User: A tryptophan sits in a loop of this fungal cyclin, beside a helix bearing leucines and a phenylalanine. A helical minibinder is modelled against that patch.

Target: MNHLIYLIAEMLEKLTKYNDQITLTKENLTRFHSRKAPEISIYDYLKRIVKYAAIDKVALLSLLIYIDRICKRHRLFTISSLTVHRFIITSLTCASKAMCDSICTNLHYSKVGGIHVKELNLLELEFLFLIDWNLACTDVSELQQYYVNLVRQSSIYHIMPEPEEEINNSLLNLEDDPQNKTNYSRGLQDVD

Starting binder: MSDFEKFFKALKQAIKQSGATNKKELKKIFKETMKEFGYSEDDIDNFLQSSSKNPEILLYLLD

Modelled complex:
């Protein structure tokens, strides 16, 4: 679990740094925009949510699938330092409710995410509108593909010798978003 | 106004006009509003599945 959290956080850090260059306009503004970037890192935010909302690996990987689905349909939608935290808590709340049997209340999710429960309710509704109400992420081969692509993009790259070997490069579709160009890194810059 | 904001405003207005007070009535109004905005039957079916797994999404519309 902690390894998966790190891989996702690393990818999102690269994505947000790239997309932070995009000027905010009336056309690309959503409820996911905060007034300023939160102080908590993406990694620490994900760790908190996974621990205190009991998020499983399927729900966590579904966050990546949801980014692809929304960005394909809504070209102005942007994962930036202003949107990523609210997107994370909202997407994981939706994923847990869609795919997990043991779910929390919105009050609990909102407390873990550090936002007001009424705001989470509105974020969920906008999220569902953006994804055309399509939350199902039950295809094991699709989930495995996203996992392997995460591992291939990471500087601490590890290949699991199990069903993940069937995974292709579908995660790279985030790089086709106009705001998502060449944000991944491989090399000495990932020093511990 | 964004497409989401137009949809949300129409939904809230339809709820007010109907006087709906329960999940069954809210589901019906939500479905009718989705039809007015040109959603397909597949999109409406996805909503019905999502709302059964996320019942709180309907209830906060009463506020």
């Amino acid at each position: 679990m902690n390894h998966l959290i790190y891989l996702i956080a690393e990818m999102l850090e690269k994505l947000t740094k790239y997309n932070d260059q995009i000027t905010l306009t009336k056309e690309n503004l959503t409820r996911f925009h905060s007034r300023k970037a939160p102080e908590i890192s993406i990694y620490d935010y994900l760790k908190r949510i996974v621990k205190y909302a009991a998020i499983d690996k399927v729900a966590l990987l579904s966050l990546l699938i949801y980014i692809d689905r929304i960005c394909k349909r809504h070209r102005l939608f942007t994962i930036s330092s202003l949107t990523v935290h609210r997107f994370i808590i909202t997407s994981l709340t939706c994923a847990s409710k869609a795919m997990c049997d043991s779910i929390c209340t919105n009050l609990h999710y909102s407390k873990v995410g550090g936002i007001h429960v009424k705001e989470l309710n509105l974020l969920e509704l906008e999220f569902l509108f953006l994804i055309d109400w399509n939350l199902a992420c039950t295809d094991v081969s699709e989930l495995q593909q996203y996992y392997v692509n995460l591992v291939r993009q990471s500087s601490i790259y590890h290949i699991m010798p199990e069903p993940e070997e069937e995974i292709n490069n579908s995660l790279l579709n985030l790089e086709d978003d106009p705001q998502n160009k060449t944000n991944y890194s491989r090399g000495l810059q990932d020093v511990d | 106004m964004s497409d989401f904001e137009k949809f949300f405003k129409a939904l809230k207005q339809a709820i007010k006009q109907s006087g709906a007070t329960n999940k069954k009535e809210l589901k019906k109004i939500f479905k009718e509003t989705m039809k007015e905005f040109g959603y397909s039957e597949d999109d409406i079916d996805n909503f019905l599945q999502s709302s059964s797994k996320n019942p709180e999404i309907l209830l906060y519309l009463l506020d």

Advisor: That tryptophan is the target's W133. Every structure here, and every gain, loss or tie in affinity, is computed rather than measured.

User: Binder K31, in helix 2, has no steady target contact. Does K31->Q reduce predicted affinity?

Advisor: No, affinity seems to increase, and this becomes the working design. Q31 makes no steady contact either. Binder Y60 gains a hydrogen bond to target N106 and contact with L125, while some other packing is lost, so any benefit is probably indirect.

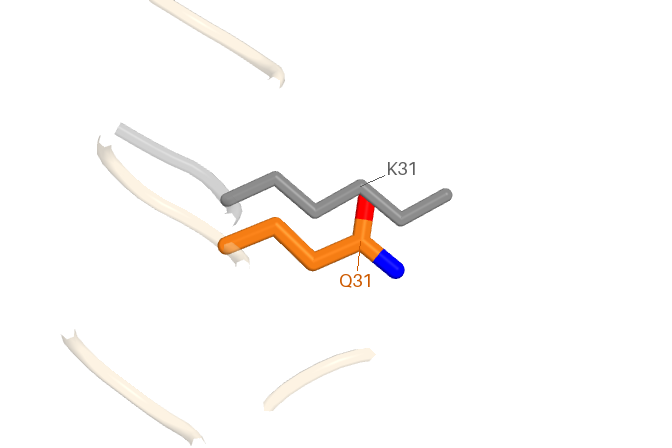
K31->Q has no target residue close enough to draw; close-ups show old side chains gray, new ones orange and target residues blue. Here and below, any dashes link polar atoms that lie close in one sampled model; only those that persist from model to model count as bonds in the text.

User: Binder M34, also in helix 2, grazes target W133. Explain whether the M34->I variant gains or loses affinity.

Advisor: It is predicted to lose a great deal, and no reliable pose emerges. So light a contact hardly explains that; perhaps branched isoleucine fits poorly where flexible methionine sat.

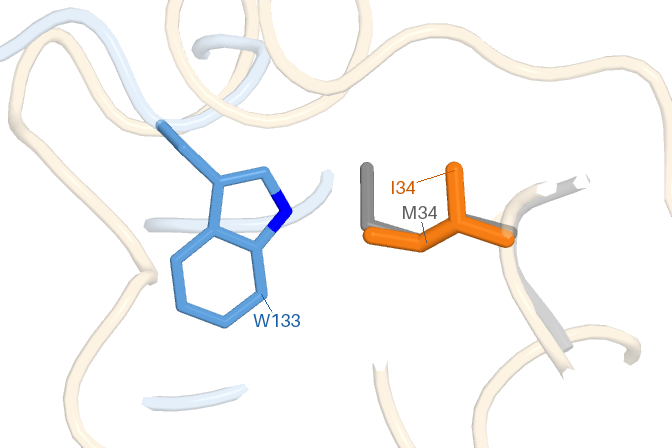
M34->I is overlaid on the earlier pose beside target W133.

User: Binder F4, in helix 1, rests on target L125, E126 and F129. Does F4->A do anything to binding?

Advisor: Yes, it sharply weakens predicted binding, leaving the binder's placement uncertain. Alanine is probably too small to cover this largely hydrophobic surface.

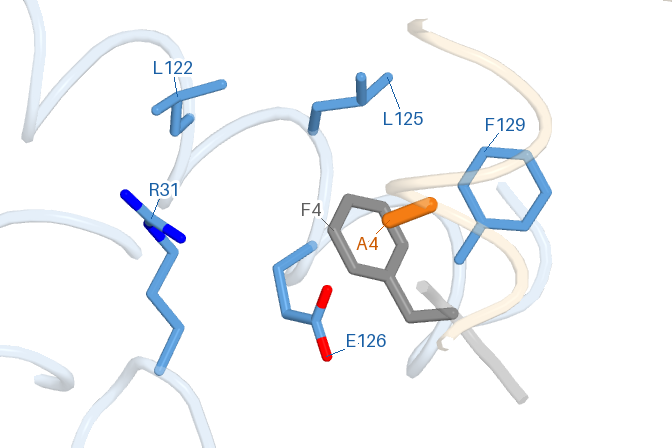
F4->A is shown with target R31, L122, L125, E126 and F129.

User: Binder I57, in helix 4, lies against target E124, L125 and L128. Does I57->N impair binding?

Advisor: Yes, modelled binding is badly impaired, with no dependable pose. A polar amide likely makes a poor partner for two leucines.

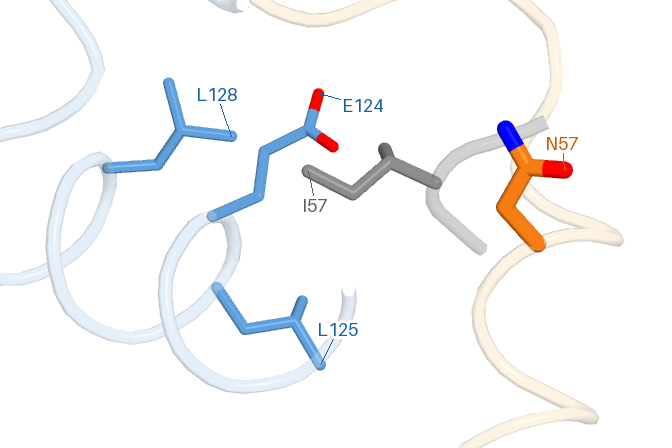
I57->N is overlaid on the earlier pose with target E124, L125 and L128.

User: Binder S50, in helix 3, only brushes target L128 and W133. Does S50->Y reduce affinity?

Advisor: No, predicted affinity rises greatly, and Y50 joins the working design. It packs against target K97, A98, L128, W133 and L135 and hydrogen-bonds to E124. The ring apparently fills a hollow that serine left empty, while its hydroxyl finds a polar partner.

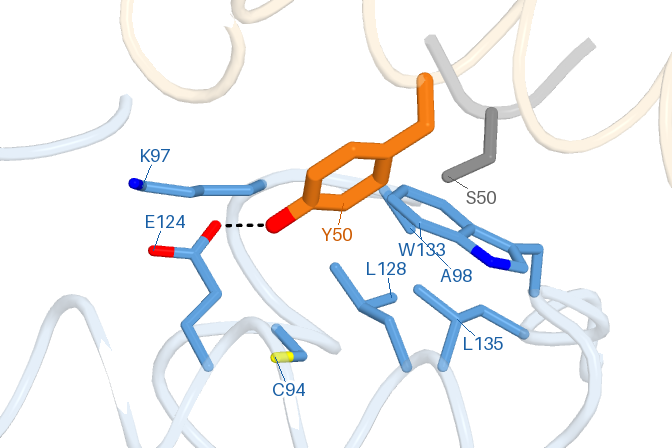
S50->Y is shown among target C94, K97, A98, E124, L128, W133 and L135.

User: Binder L61, just past helix 4, touches target L125. Does the L61->R variant gain or lose affinity?

Advisor: It loses predicted affinity, so leucine stays. R61 has no steady contact, and binder Y50 slips off target A98. A charged side chain probably suits L125 less well than a nonpolar one.

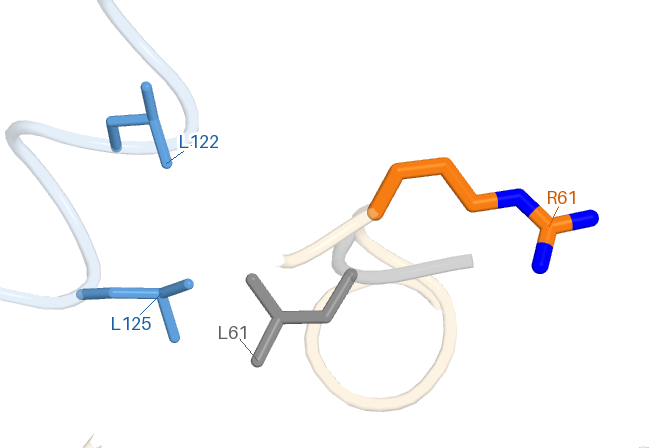
L61->R is shown with target L122 and L125.

User: Binder F47, in helix 3, leans on target W133. Does F47->G change binding at all?

Advisor: Yes, it is expected to weaken it greatly. G47 scarcely reaches W133. Losing the ring removes packing, and glycine may also loosen the helix carrying Y50.

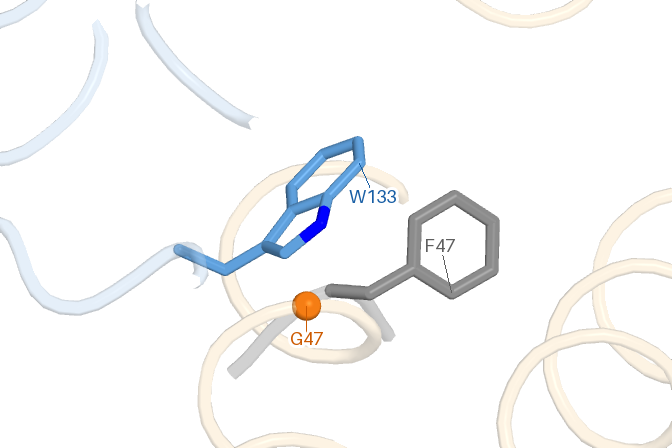
F47->G is shown beside target W133.

User: Binder F4 and Y50 sit as described, while Y60 hydrogen-bonds to target K97, N106 and E124 and packs on N121, E124 and L125. Do F4->Y, Y50->K and Y60->D together impair binding?

Advisor: Yes, severely in the prediction, which settles on no trustworthy pose. Replacing two well-connected tyrosines with charged residues is a plausible cause, but the mutations cannot be judged separately.

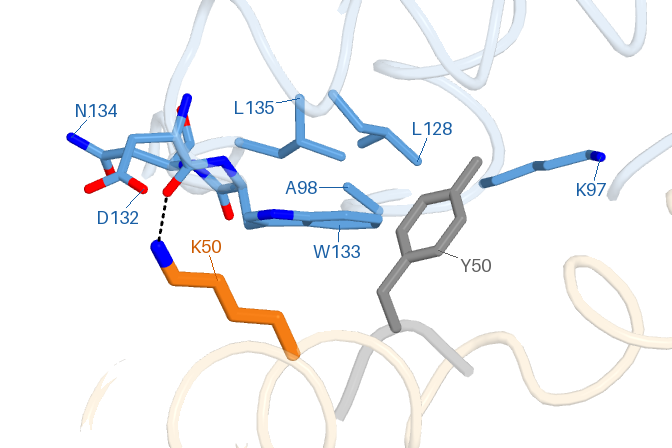
Y50->K is shown with target K97, A98, L128, D132, W133, N134 and L135.

User: Binder Y39, in a loop, touches target F129 and D132; T33 and L59 have no steady contacts. Do T33->E, Y39->K and L59->F reduce affinity?

Advisor: No, computed affinity increases, and all three enter the working design. K39 still touches F129, hydrogen-bonds to its backbone and forms a salt bridge with D132. E33 and F59 make no steady contacts, while binder E5 pairs with target R31 but nears the like-charged E126. The new charge pairs may help, though no mutation earns the credit alone.

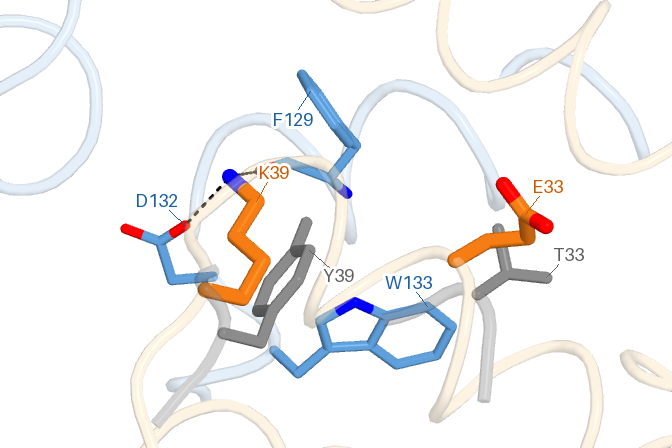
Y39->K and T33->E are shown with target F129, D132 and W133.

User: Binder K53, in helix 3, hydrogen-bonds to the backbone of target C100. Does K53->R gain or lose affinity?

Advisor: Neither; predicted affinity is about the same, and lysine stays. R53 bonds to the backbones of both K97 and C100, but the E5 salt bridge and K39 hydrogen bond disappear, perhaps cancelling the gain.

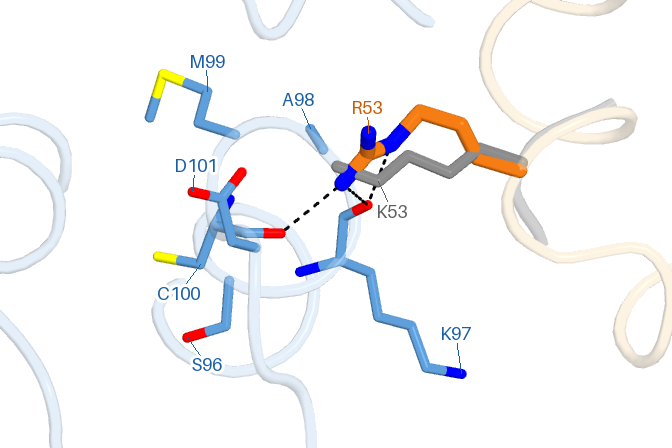
K53->R is shown beside target residues S96 through D101.

User: Binder D43, in helix 3, touches target D132, negative against negative. Does D43->K do anything to binding?

Advisor: Not really, it is predicted to be neutral and is not kept. K43 forms a salt bridge with D132 but approaches the target's positive R73, apparently trading one repulsion for another.

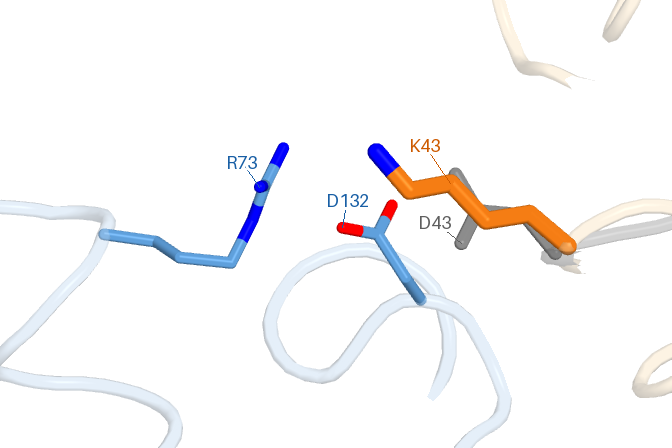
D43->K is shown with target R73 and D132.

User: Binder F30 grazes target L125, D43 remains beside D132, and Y60 holds its hydrogen bonds. Do F30->P, D43->S and Y60->M impair binding?

Advisor: Yes, predicted binding suffers heavily. P30 has no steady contact, S43 hydrogen-bonds to D132, and M60 keeps only the contact with N121. Proline may disrupt helix 2, and methionine cannot replace tyrosine's hydrogen bonds; either could be responsible.

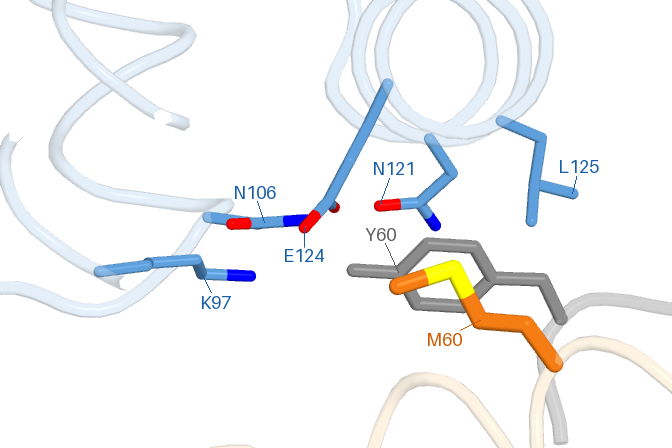
Y60->M is shown with target K97, N106, N121, E124 and L125.

User: In the working design, binder M34 now packs against target W133. Does M34->E reduce affinity?

Advisor: Yes, predicted affinity falls steeply, with no convincing pose. Since both glutamate and isoleucine fare badly, this spot may need a side chain that is nonpolar as well as flexible.

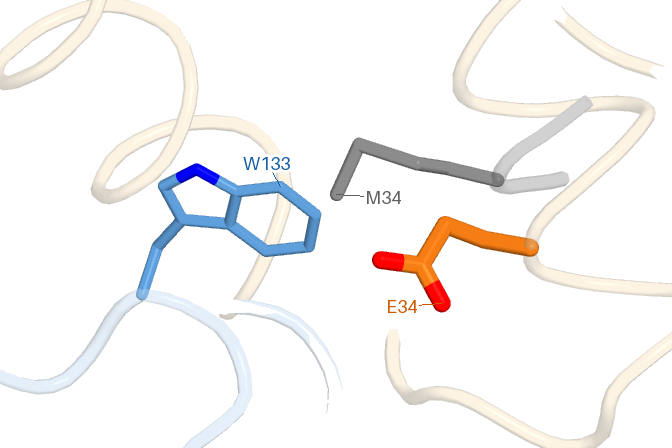
M34->E is shown beside target W133.

User: Binder F4 still covers target L125, E126 and F129. Does the F4->M variant gain or lose affinity?

Advisor: Neither; modelled affinity is roughly conserved, and F4 stays. M4 touches E126, F129 and L130, while binder F8 picks up L125, E126 and F129. Given the alanine result, hydrophobic bulk seems to matter more than an aromatic ring.

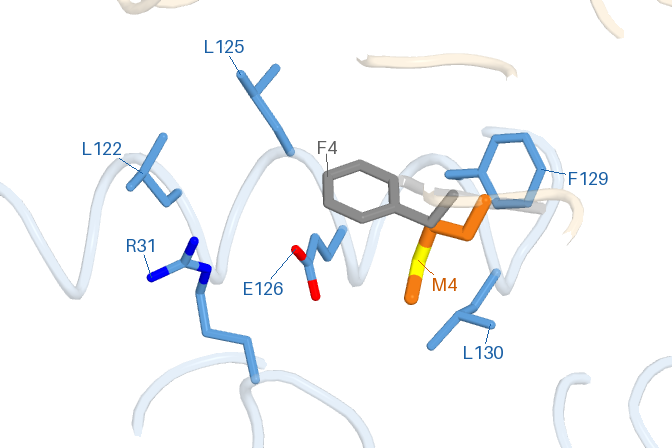
F4->M is shown with target R31, L122, L125, E126, F129 and L130.

User: Binder D63, at the chain's end, has no steady contact. Does D63->N affect binding at all?

Advisor: Not really, the prediction is neutral, so D63 remains. N63 also finds no steady partner, which probably explains why the charge matters little.

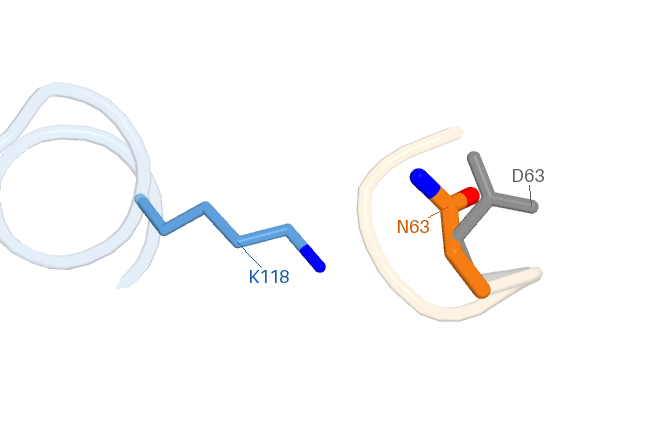
D63->N is shown near target K118.

User: Binder F4 keeps those contacts, N46 touches target W133 and N134, and F47 meets W133. Do F4->I, N46->S and F47->I impair binding?

Advisor: Yes, computed binding is much weaker. I4 touches E126, F129 and L130, much as methionine did; I47 still meets W133, but S46 hardly does. Thinner packing around the tryptophan could be the cause, though no mutation is isolated.

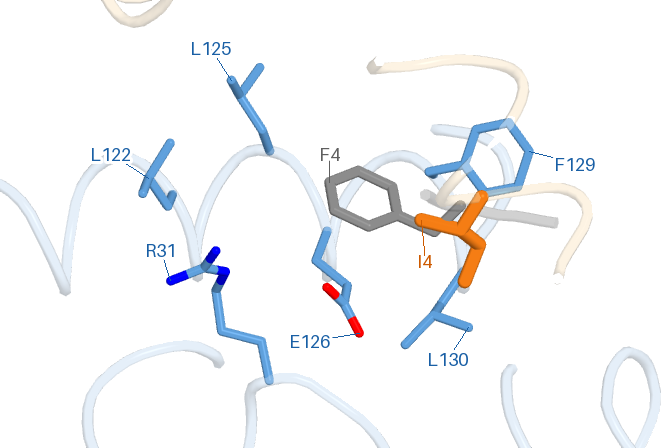
F4->I is shown with target R31, L122, L125, E126, F129 and L130.

User: Which design comes out best, and what does this target want?

Advisor: The working design with K31->Q, T33->E, Y39->K, S50->Y and L59->F has a confidently modelled interface and is predicted to bind far better than the start.

Final binder: MSDFEKFFKALKQAIKQSGATNKKELKKIFQEEMKEFGKSEDDIDNFLQYSSKNPEILFYLLD

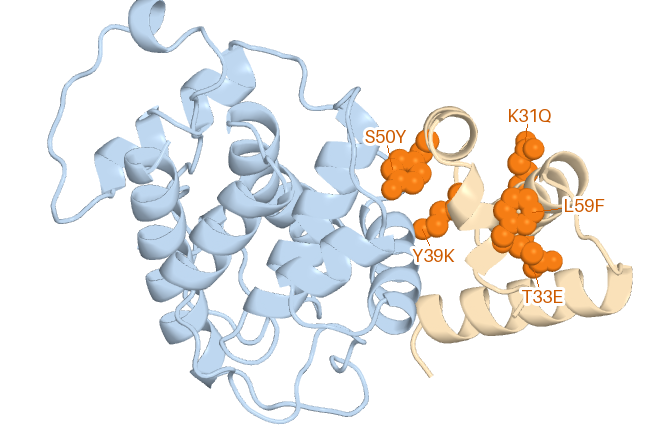
The final complex shows the target in pale blue, the binder in pale orange and the mutated side chains as orange spheres.

The predictions favor surrounding target W133 with substantial side chains: methionine at binder position 34, phenylalanine at 47 and tyrosine at 50, which also reaches E124 and gives the clearest gain. Along the target's L125 and F129, they favor phenylalanine or methionine at binder position 4, with nonpolar residues at 57 and 61.

At the polar rim, Y60 and K39 suit their target partners, though neither is tested alone, and the swaps at 43, 53 and 63 change little. The predictions argue against shrinking 4 or 47 to tiny residues, putting isoleucine or glutamate at 34, and placing polar or charged side chains at 57 or 61.